The target was the Bro-N domain-containing protein from Helicobacter.

Target sequence: MQLQVFNHKDLGQVRVIGDNENPLFCLRDICEVLEIGNVSDVKNAINREFEGGVDLIYPIQDSLGRTQQATFITEPQLYFVLMRSDKPKAKPFRQWVVNEVLPSC

Starting nanobody sequence: QVQLVESGGGLVQAGGSLRLSCGASGTISDFFIIGWYRQASGKQRELVASILPFDRTHYADSVKGRFTISRDNAKNTVYLQMNSLKPEDTAVYYCKALEYRDGEFYSYWGQGTQVTVSS

Structure prediction before any mutation:
């Protein structure tokens, strides 16, 4: 799978793999945009509502070329996280994903 | 409390088609995610198809290209059009909805409709 990196001046960076039909989003990047410190709580919430849960782990390269294992979530799981969030950036981030990120995949 | 009722199941020969319907007592435009799941005898329940906001759709690899999920807001109904059916599609099909209301998520399941595909 090819890694694509999307940058927004106000929201930050989101790493995406897959394609427009089946995009996968780096969970850590989502949590950083939303300023969520407890990634485990997000995983638990997803696991309660989605069959199969959060189990997509893919190797990615960091800025130093080191291989890191990163958790990826599906588009339905992303929307679930964004809609349940009370963070101010959740709505503009969802709009950015729908209007710019997904069409560019 | 929202109630979901599936219909349209039945017996069909391989290669045939069926359309499942999921009628809701609430307004389907208020549902965040509506999905079809299936459970074959002796197997775990699996997601088949889902429809998200902005009419984004997702399909399991096993049904992609053969099944189509859609909704009709005027009839308050979600459909699963199943074409080129195979014996391995035999299962009870369930409708599930995830509603976002007043800052909270609520899950609803239908009772299921049997689909049997004979060879």
């Amino acid at each position: 799978m090819q890694l694509q990196v999307f940058n927004h001046k106000d929201l930050g960076q989101v790493r995406v793999i897959g394609d427009n039909e089946n995009p996968l989003f780096c969970l850590r990047d989502i949590c950083e945009v939303l300023e969520i410190g407890n990634v485990s709580d997000v995983k638990n919430a997803i696991n309660r509502e989605f069959e199969g849960g959060v189990d997509l782990i893919y190797p990615i390269q960091d800025s130093l070329g080191r291989t890191q294992q990163a958790t990826f979530i599906t588009e339905p799981q992303l929307y679930f996280v964004l809609m349940r969030s009370d963070k101010p950036k959740a709505k503009p981030f969802r709009q950015w994903v729908v209007n710019e990120v997904l069409p560019s995949c | 409390q929202v109630q979901l009722v599936e219909s349209g199941g039945g017996l069909v020969q391989a290669g045939g088609s069926l359309r499942l319907s999921c009628g809701a007592s609430g307004t389907i435009s208020d549902f965040f995610i509506i999905g079809w799941y299936r459970q074959a005898s002796g197997k775990q329940r699996e997601l088949v198809a889902s429809i998200l906001p902005f009419d984004r759709t997702h399909y399991a690899d096993s049904v992609k290209g053969r099944f189509t999920i859609s909704r009709d807001n005027a009839k308050n109904t979600v459909y699963l059009q199943m074409n080129s059916l195979k014996p391995e599609d035999t299962a009870v099909y369930y409708c599930k909805a995830l509603e976002y209301r007043d800052g909270e998520f609520y899950s609803y399941w239908g009772q299921g409709t049997q689909v049997t595909v004979s060879s």

All structures and effects on binding were computed by a prediction model, not measured.

## Mutant 1

The nanobody variant with Ile33Met, Leu52Phe and Tyr100Trp showed poorer predicted binding than the starting design, which remained the parent sequence. Ile33 had packed against target Phe50 and Pro76, Leu52 against target Glu75, Pro76 and Tyr79, and Tyr100 against target Met83. Larger side chains may have crowded these sites, but the mutant could not be placed reliably.

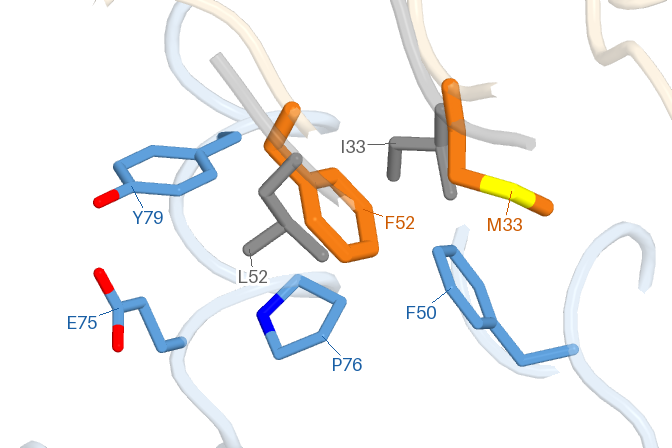
Leu52Phe and Ile33Met (old side chains gray, new orange) with target Phe50, Glu75, Pro76 and Tyr79 (blue). Each close-up shows one of several predicted models, with close polar atoms joined by dashes; the text follows the consensus of the predictions, so the two can differ.

## Mutant 2

Relative to the parent sequence, the mutant with Arg56Ser, Leu98Lys and Phe105Trp was predicted to bind worse. Arg56 in CDR2 had made a salt bridge to target Glu75 and hydrogen bonds to target Asn20. Serine is short and uncharged, though either CDR3 change near target Phe80 could also have hurt. No dependable complex emerged.

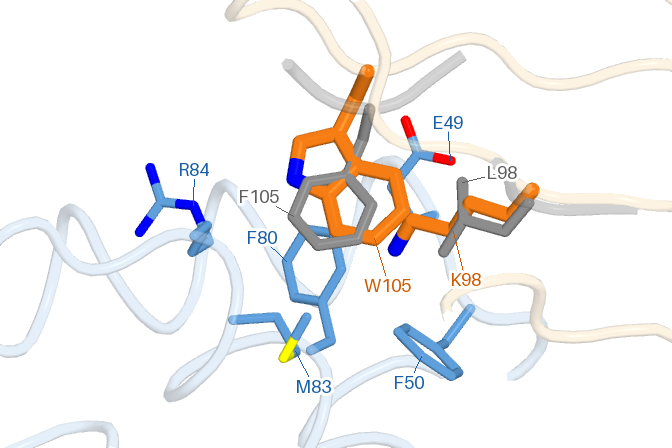
Phe105Trp and Leu98Lys, overlaid on the parent pose, with target Glu49, Phe50, Phe80, Met83 and Arg84.

## Mutant 3

The variant with Ile33Phe, Arg56Thr and Tyr100Phe was expected to bind more weakly than the parent sequence. Its placement was uncertain, but threonine could not reproduce the salt bridge to target Glu75, and Phe100 lacked the hydroxyl that had probably bonded to the backbone of target Met83.

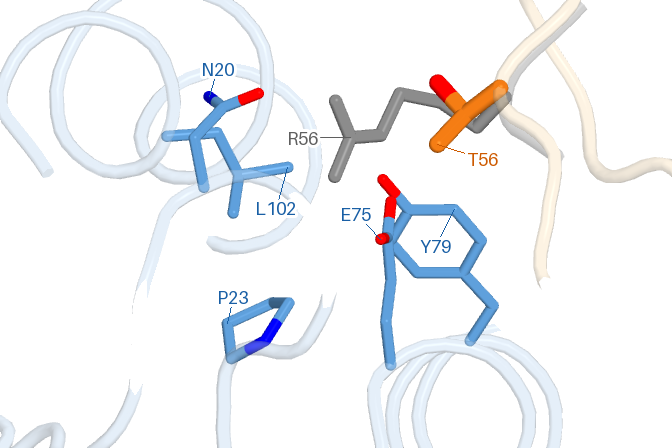
Arg56Thr, overlaid on the parent pose, with target Asn20, Pro23, Glu75, Tyr79 and Leu102.

## Mutant 4

The computed outcome of Phe54His with Glu104Arg was a loss of binding. Phe54 in CDR2 had rested on target Val98, while Glu104 had no lasting contact. Polar histidine may have suited the valine less well, although no clear binding mode was available to check this.

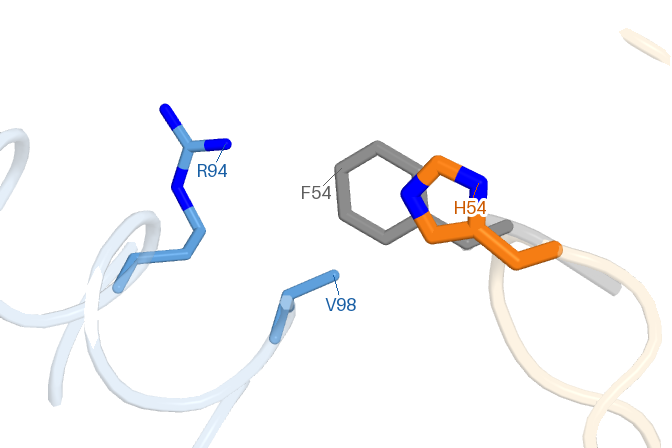
Phe54His with target Arg94 and Val98.

## Mutant 5

The variant with Leu52Pro and Leu98Ser showed poorer modelled binding and no settled position. Leu52 had lain against target Glu75, Pro76 and Tyr79, whereas Leu98 only grazed the target. Proline may have reduced that packing or bent CDR2.

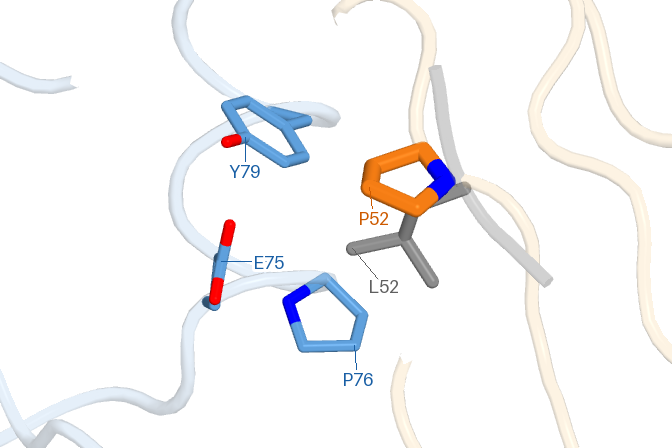
Leu52Pro with target Glu75, Pro76 and Tyr79.

## Mutant 6

Relative to the parent sequence, the Phe105Leu mutant was predicted to bind far better, and it became the new parent. In CDR3, leucine kept the contacts with target Phe80 and Met83 but gave up target Arg84. In CDR1, Phe32 lost its packing while Phe31 engaged target Tyr79, Met83 and Arg94. A smaller hydrophobic side chain may have let the loops settle more favorably around the target's helix.

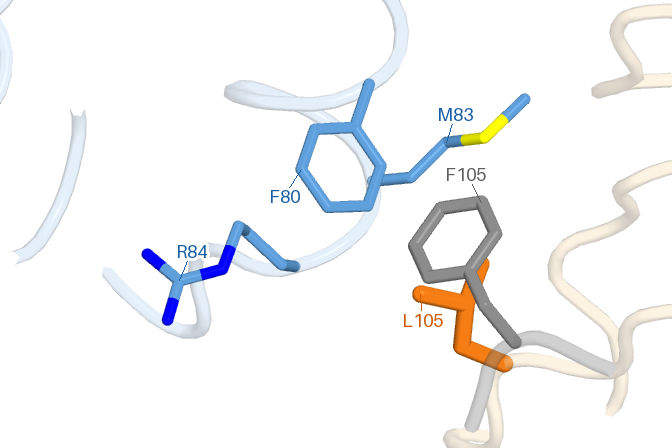
Phe105Leu with target Phe80, Met83 and Arg84.

## Mutant 7

The variant with Phe54Asp and His58Asp was expected to bind far more weakly than its new parent. Phe54 had covered target Val98, and His58 had hydrogen-bonded to target Glu75 and the backbone of target Glu21. The mutant had no reliable pose, plausibly because carboxylates suited neither the nonpolar nor the acidic neighbors.

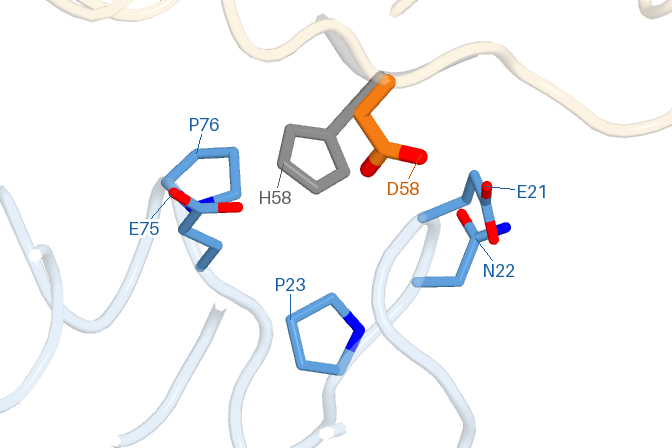
His58Asp, overlaid on the parent pose, with target Glu21, Asn22, Pro23, Glu75 and Pro76.

## Mutant 8

The predicted outcome of Ile33His, Phe54Val and Tyr100Asn was a large loss of binding. In the parent sequence, Ile33 sat against target Pro76, Tyr79, Phe80 and Met83, Phe54 against target Val98, and Tyr100 against target Met83. Each change offered less nonpolar surface, which may explain why no convincing complex formed.

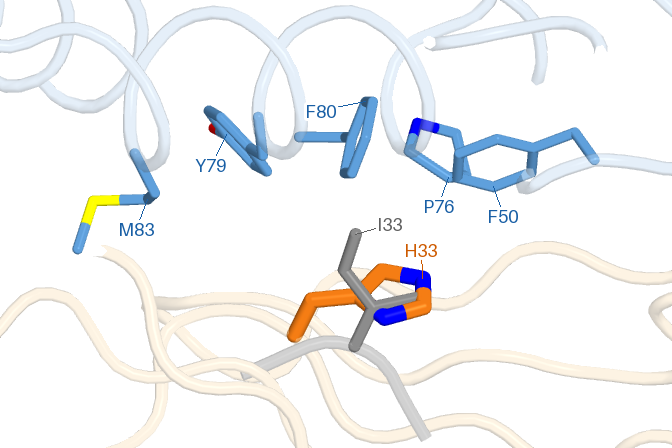
Ile33His with target Phe50, Pro76, Tyr79, Phe80 and Met83.

## Mutant 9

The Phe31Arg variant showed much poorer predicted binding and could not be positioned with confidence. The Phe31 ring had packed against target Tyr79, Leu82, Met83 and Arg94. A positive charge probably fitted badly in this largely hydrophobic site beside another arginine.

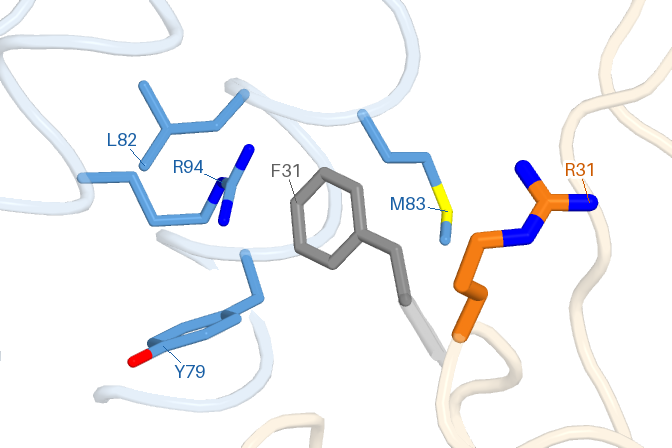
Phe31Arg with target Tyr79, Leu82, Met83 and Arg94.

## Mutant 10

Relative to the parent sequence, the mutant with Leu52Ala and Lys96Pro was predicted to bind far worse. Alanine offered less to pack against target Glu75, Pro76 and Tyr79, and proline could not replace the lysine's salt bridge and hydrogen bond to target Glu49. Either loss could have contributed, and the pose was unresolved.

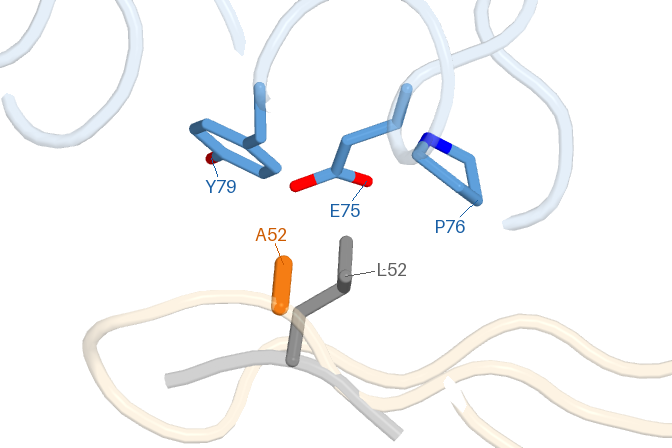
Leu52Ala with target Glu75, Pro76 and Tyr79.

## Mutant 11

The variant with Phe32Leu and His58Phe was expected to bind about as tightly as the parent sequence, which was retained. Leu32 packed against target Met83. Phe58 gave up the histidine's hydrogen bonds and lay against target Thr74 and Pro76. Binder Leu47 and Leu105 gained packing while Phe31 lost much of its own, so the shifts may have cancelled out.

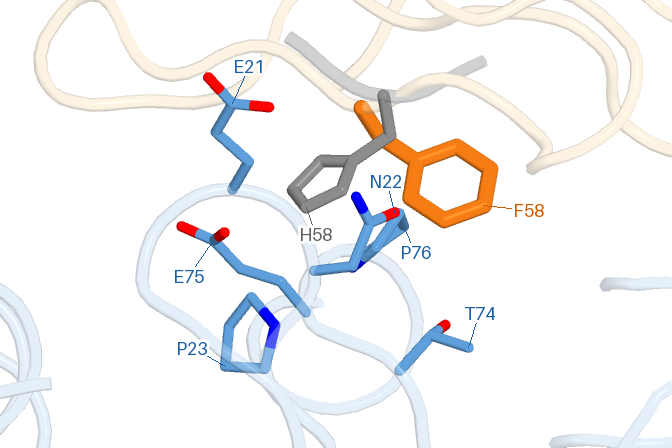
His58Phe with target Glu21, Asn22, Pro23, Thr74, Glu75 and Pro76.

## Mutant 12

The modelled outcome of Ser50Ala, Arg56Gln and Ser107Gly was a large loss of binding, with no trustworthy pose. Both serines had only brushed the target. The likeliest cause, though not isolated here, was that neutral glutamine could not form the salt bridge to target Glu75.

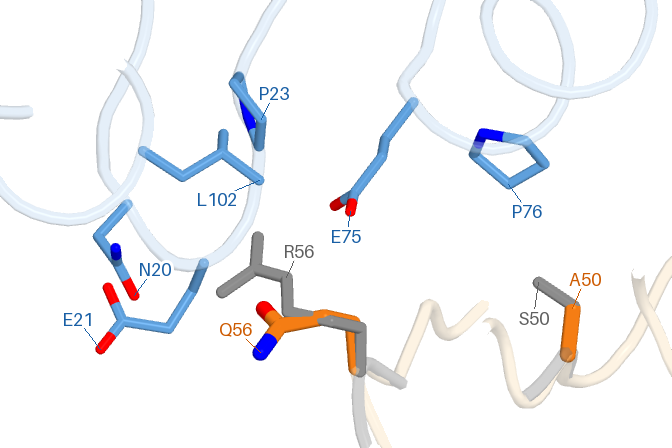
Arg56Gln and Ser50Ala, overlaid on the parent pose, with target Asn20, Glu21, Pro23, Glu75, Pro76 and Leu102.

## Mutant 13

The variant with Tyr100Lys and Ser107Thr showed better predicted binding, and both changes joined Phe105Leu in the parent sequence. Lys100 kept the packing on target Met83 and added hydrogen bonds to the backbone of target Met83 and Ser85, a role suited to its long stem and charged tip. Thr107, like serine, only skimmed target Glu49. Elsewhere, binder Lys64 gained a hydrogen bond to target Asn22 and His58 lost one to target Glu75. The contacts pointed to Lys100, but neither change was tested alone.

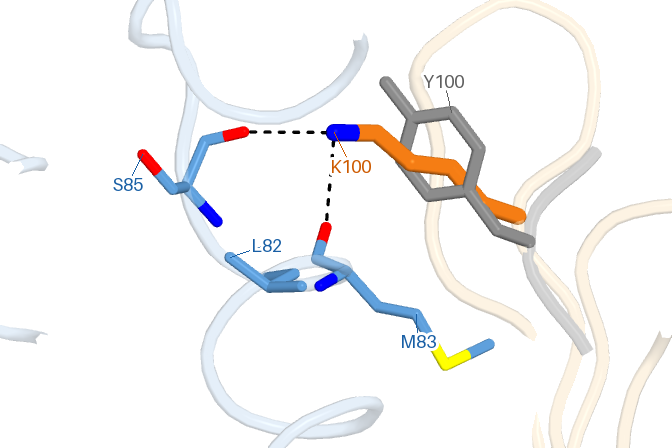
Tyr100Lys with target Leu82, Met83 and Ser85.

## Mutant 14

Relative to the updated parent sequence, the mutant with Ile33Val and Phe54Trp was predicted to bind far worse. Ile33 had packed against target Tyr79, Phe80 and Met83, but the shorter valine hardly reached even the tyrosine. Trp54 kept target Val98 and added packing on target Tyr79 and Arg94 and a hydrogen bond to target Glu75. These extra contacts may have failed to offset the lost central packing, or the bulkier ring may itself have disturbed the fit.

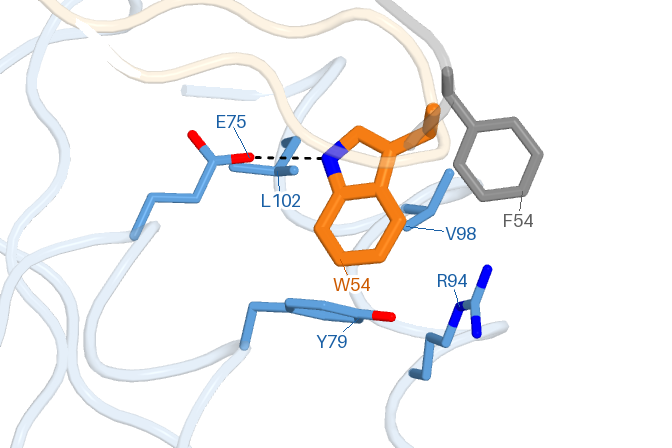
Phe54Trp with target Glu75, Tyr79, Arg94, Val98 and Leu102.

## Mutant 15

The variant with Phe54Ile, Leu98Phe and Leu105Glu was expected to bind far more weakly than the parent sequence. Ile54 still met target Val98, Phe98 shifted from target Glu49 toward target Arg84, and Glu105 traded packing on target Met83 for a salt bridge to that arginine. Binder Phe31 lost contact with target Leu82, Met83 and Arg94, suggesting that the new charge pair could not compensate for lost hydrophobic cover.

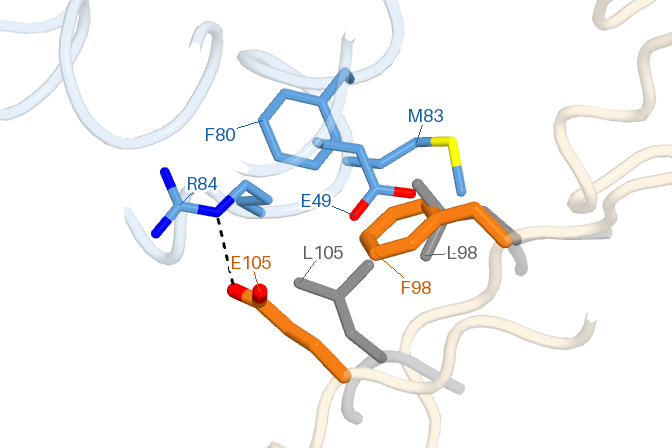
Leu98Phe and Leu105Glu with target Glu49, Phe80, Met83 and Arg84.

## Mutant 16

The computed outcome of Phe32Pro with Arg56Pro was a large loss of binding, leaving no well-defined complex. Phe32 had scarcely touched target Met83, whereas Arg56 had engaged target Asn20, Glu75 and Leu102. Besides removing the arginine, the prolines may have distorted CDR1 and CDR2.

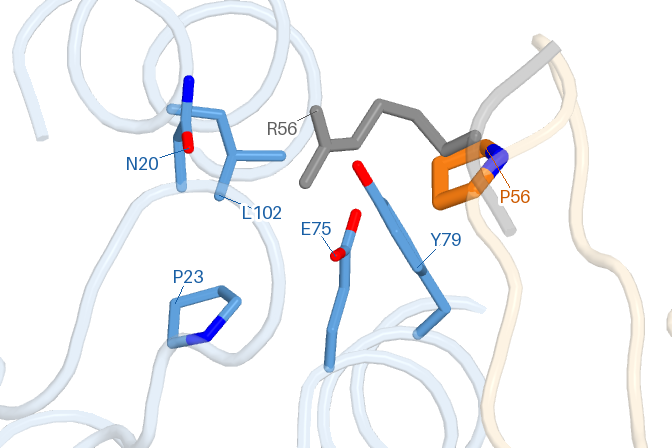
Arg56Pro with target Asn20, Pro23, Glu75, Tyr79 and Leu102.

## Mutant 17

The Arg56His variant showed much poorer predicted binding, and this change alone was enough to leave the pose uncertain. Histidine, shorter and mostly neutral, probably could not both pair with target Glu75 and reach target Asn20. That reading fitted every earlier replacement of Arg56.

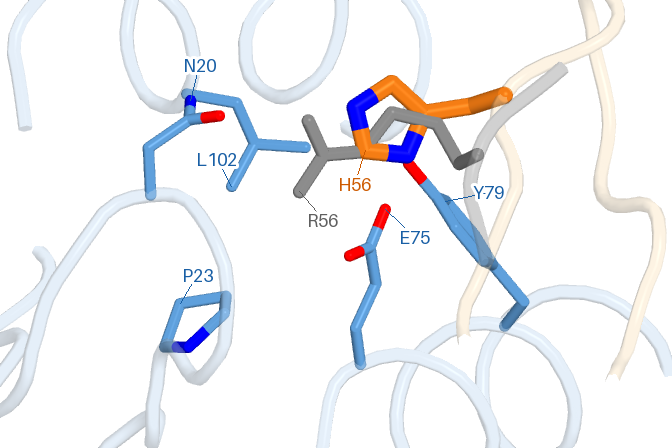
Arg56His with target Asn20, Pro23, Glu75, Tyr79 and Leu102.

## Mutant 18

Relative to the parent sequence, the mutant with Phe32Tyr, His58Tyr and Leu105Val was predicted to bind better, and all three changes were kept. Tyr32 stayed peripheral, Tyr58 extended the packing from target Pro76 to target Thr74, and Val105 retained target Met83 and Arg84. Binder Ile33 regained target Pro76 and Thr107 hydrogen-bonded to target Glu49, although Leu98 left target Phe80. The overall fit may have improved, but no single change could be credited.

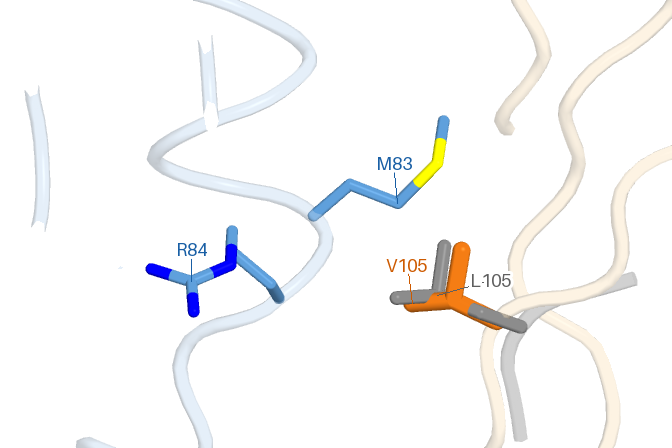
Leu105Val with target Met83 and Arg84.

## What the predictions favored

Mutant 18 was the best design, with far better predicted binding than the start and a confidently modelled interface. It carried Phe32Tyr, His58Tyr, Tyr100Lys, Phe105Val and Ser107Thr.

Final sequence: QVQLVESGGGLVQAGGSLRLSCGASGTISDFYIIGWYRQASGKQRELVASILPFDRTYYADSVKGRFTISRDNAKNTVYLQMNSLKPEDTAVYYCKALEKRDGEVYTYWGQGTQVTVSS

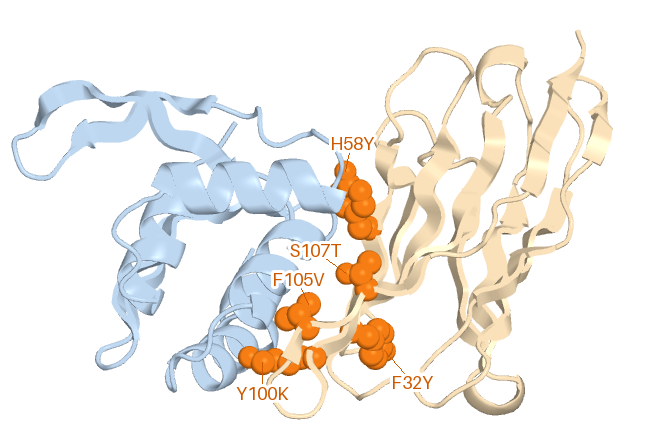
The final complex, with the target pale blue, the binder pale orange and side chains that differ from the start as orange spheres.

The predictions favored hydrophobic cover over the target helix bearing Pro76, Tyr79, Phe80 and Met83, supplied by binder Phe31, Ile33, Leu52 and a modest aliphatic side chain at position 105, with Phe54 on target Val98. Around this core they favored positive side chains: Arg56 facing target Glu75 and Asn20, Lys96 facing target Glu49, and Lys100 bonding to the target backbone and, in the final design, target Asp86. Single changes supported the roles of positions 31, 56 and 105, while the rest were inferred from contacts and combined changes. Position 58 accepted phenylalanine or tyrosine, and position 32 leucine or tyrosine.

The predictions disfavored every tested replacement of Arg56, and arginine in place of Phe31. They also went against combinations that resized Ile33, Leu52 or Phe54, placed acids at positions 54, 58 or 105, or added prolines to the binding loops.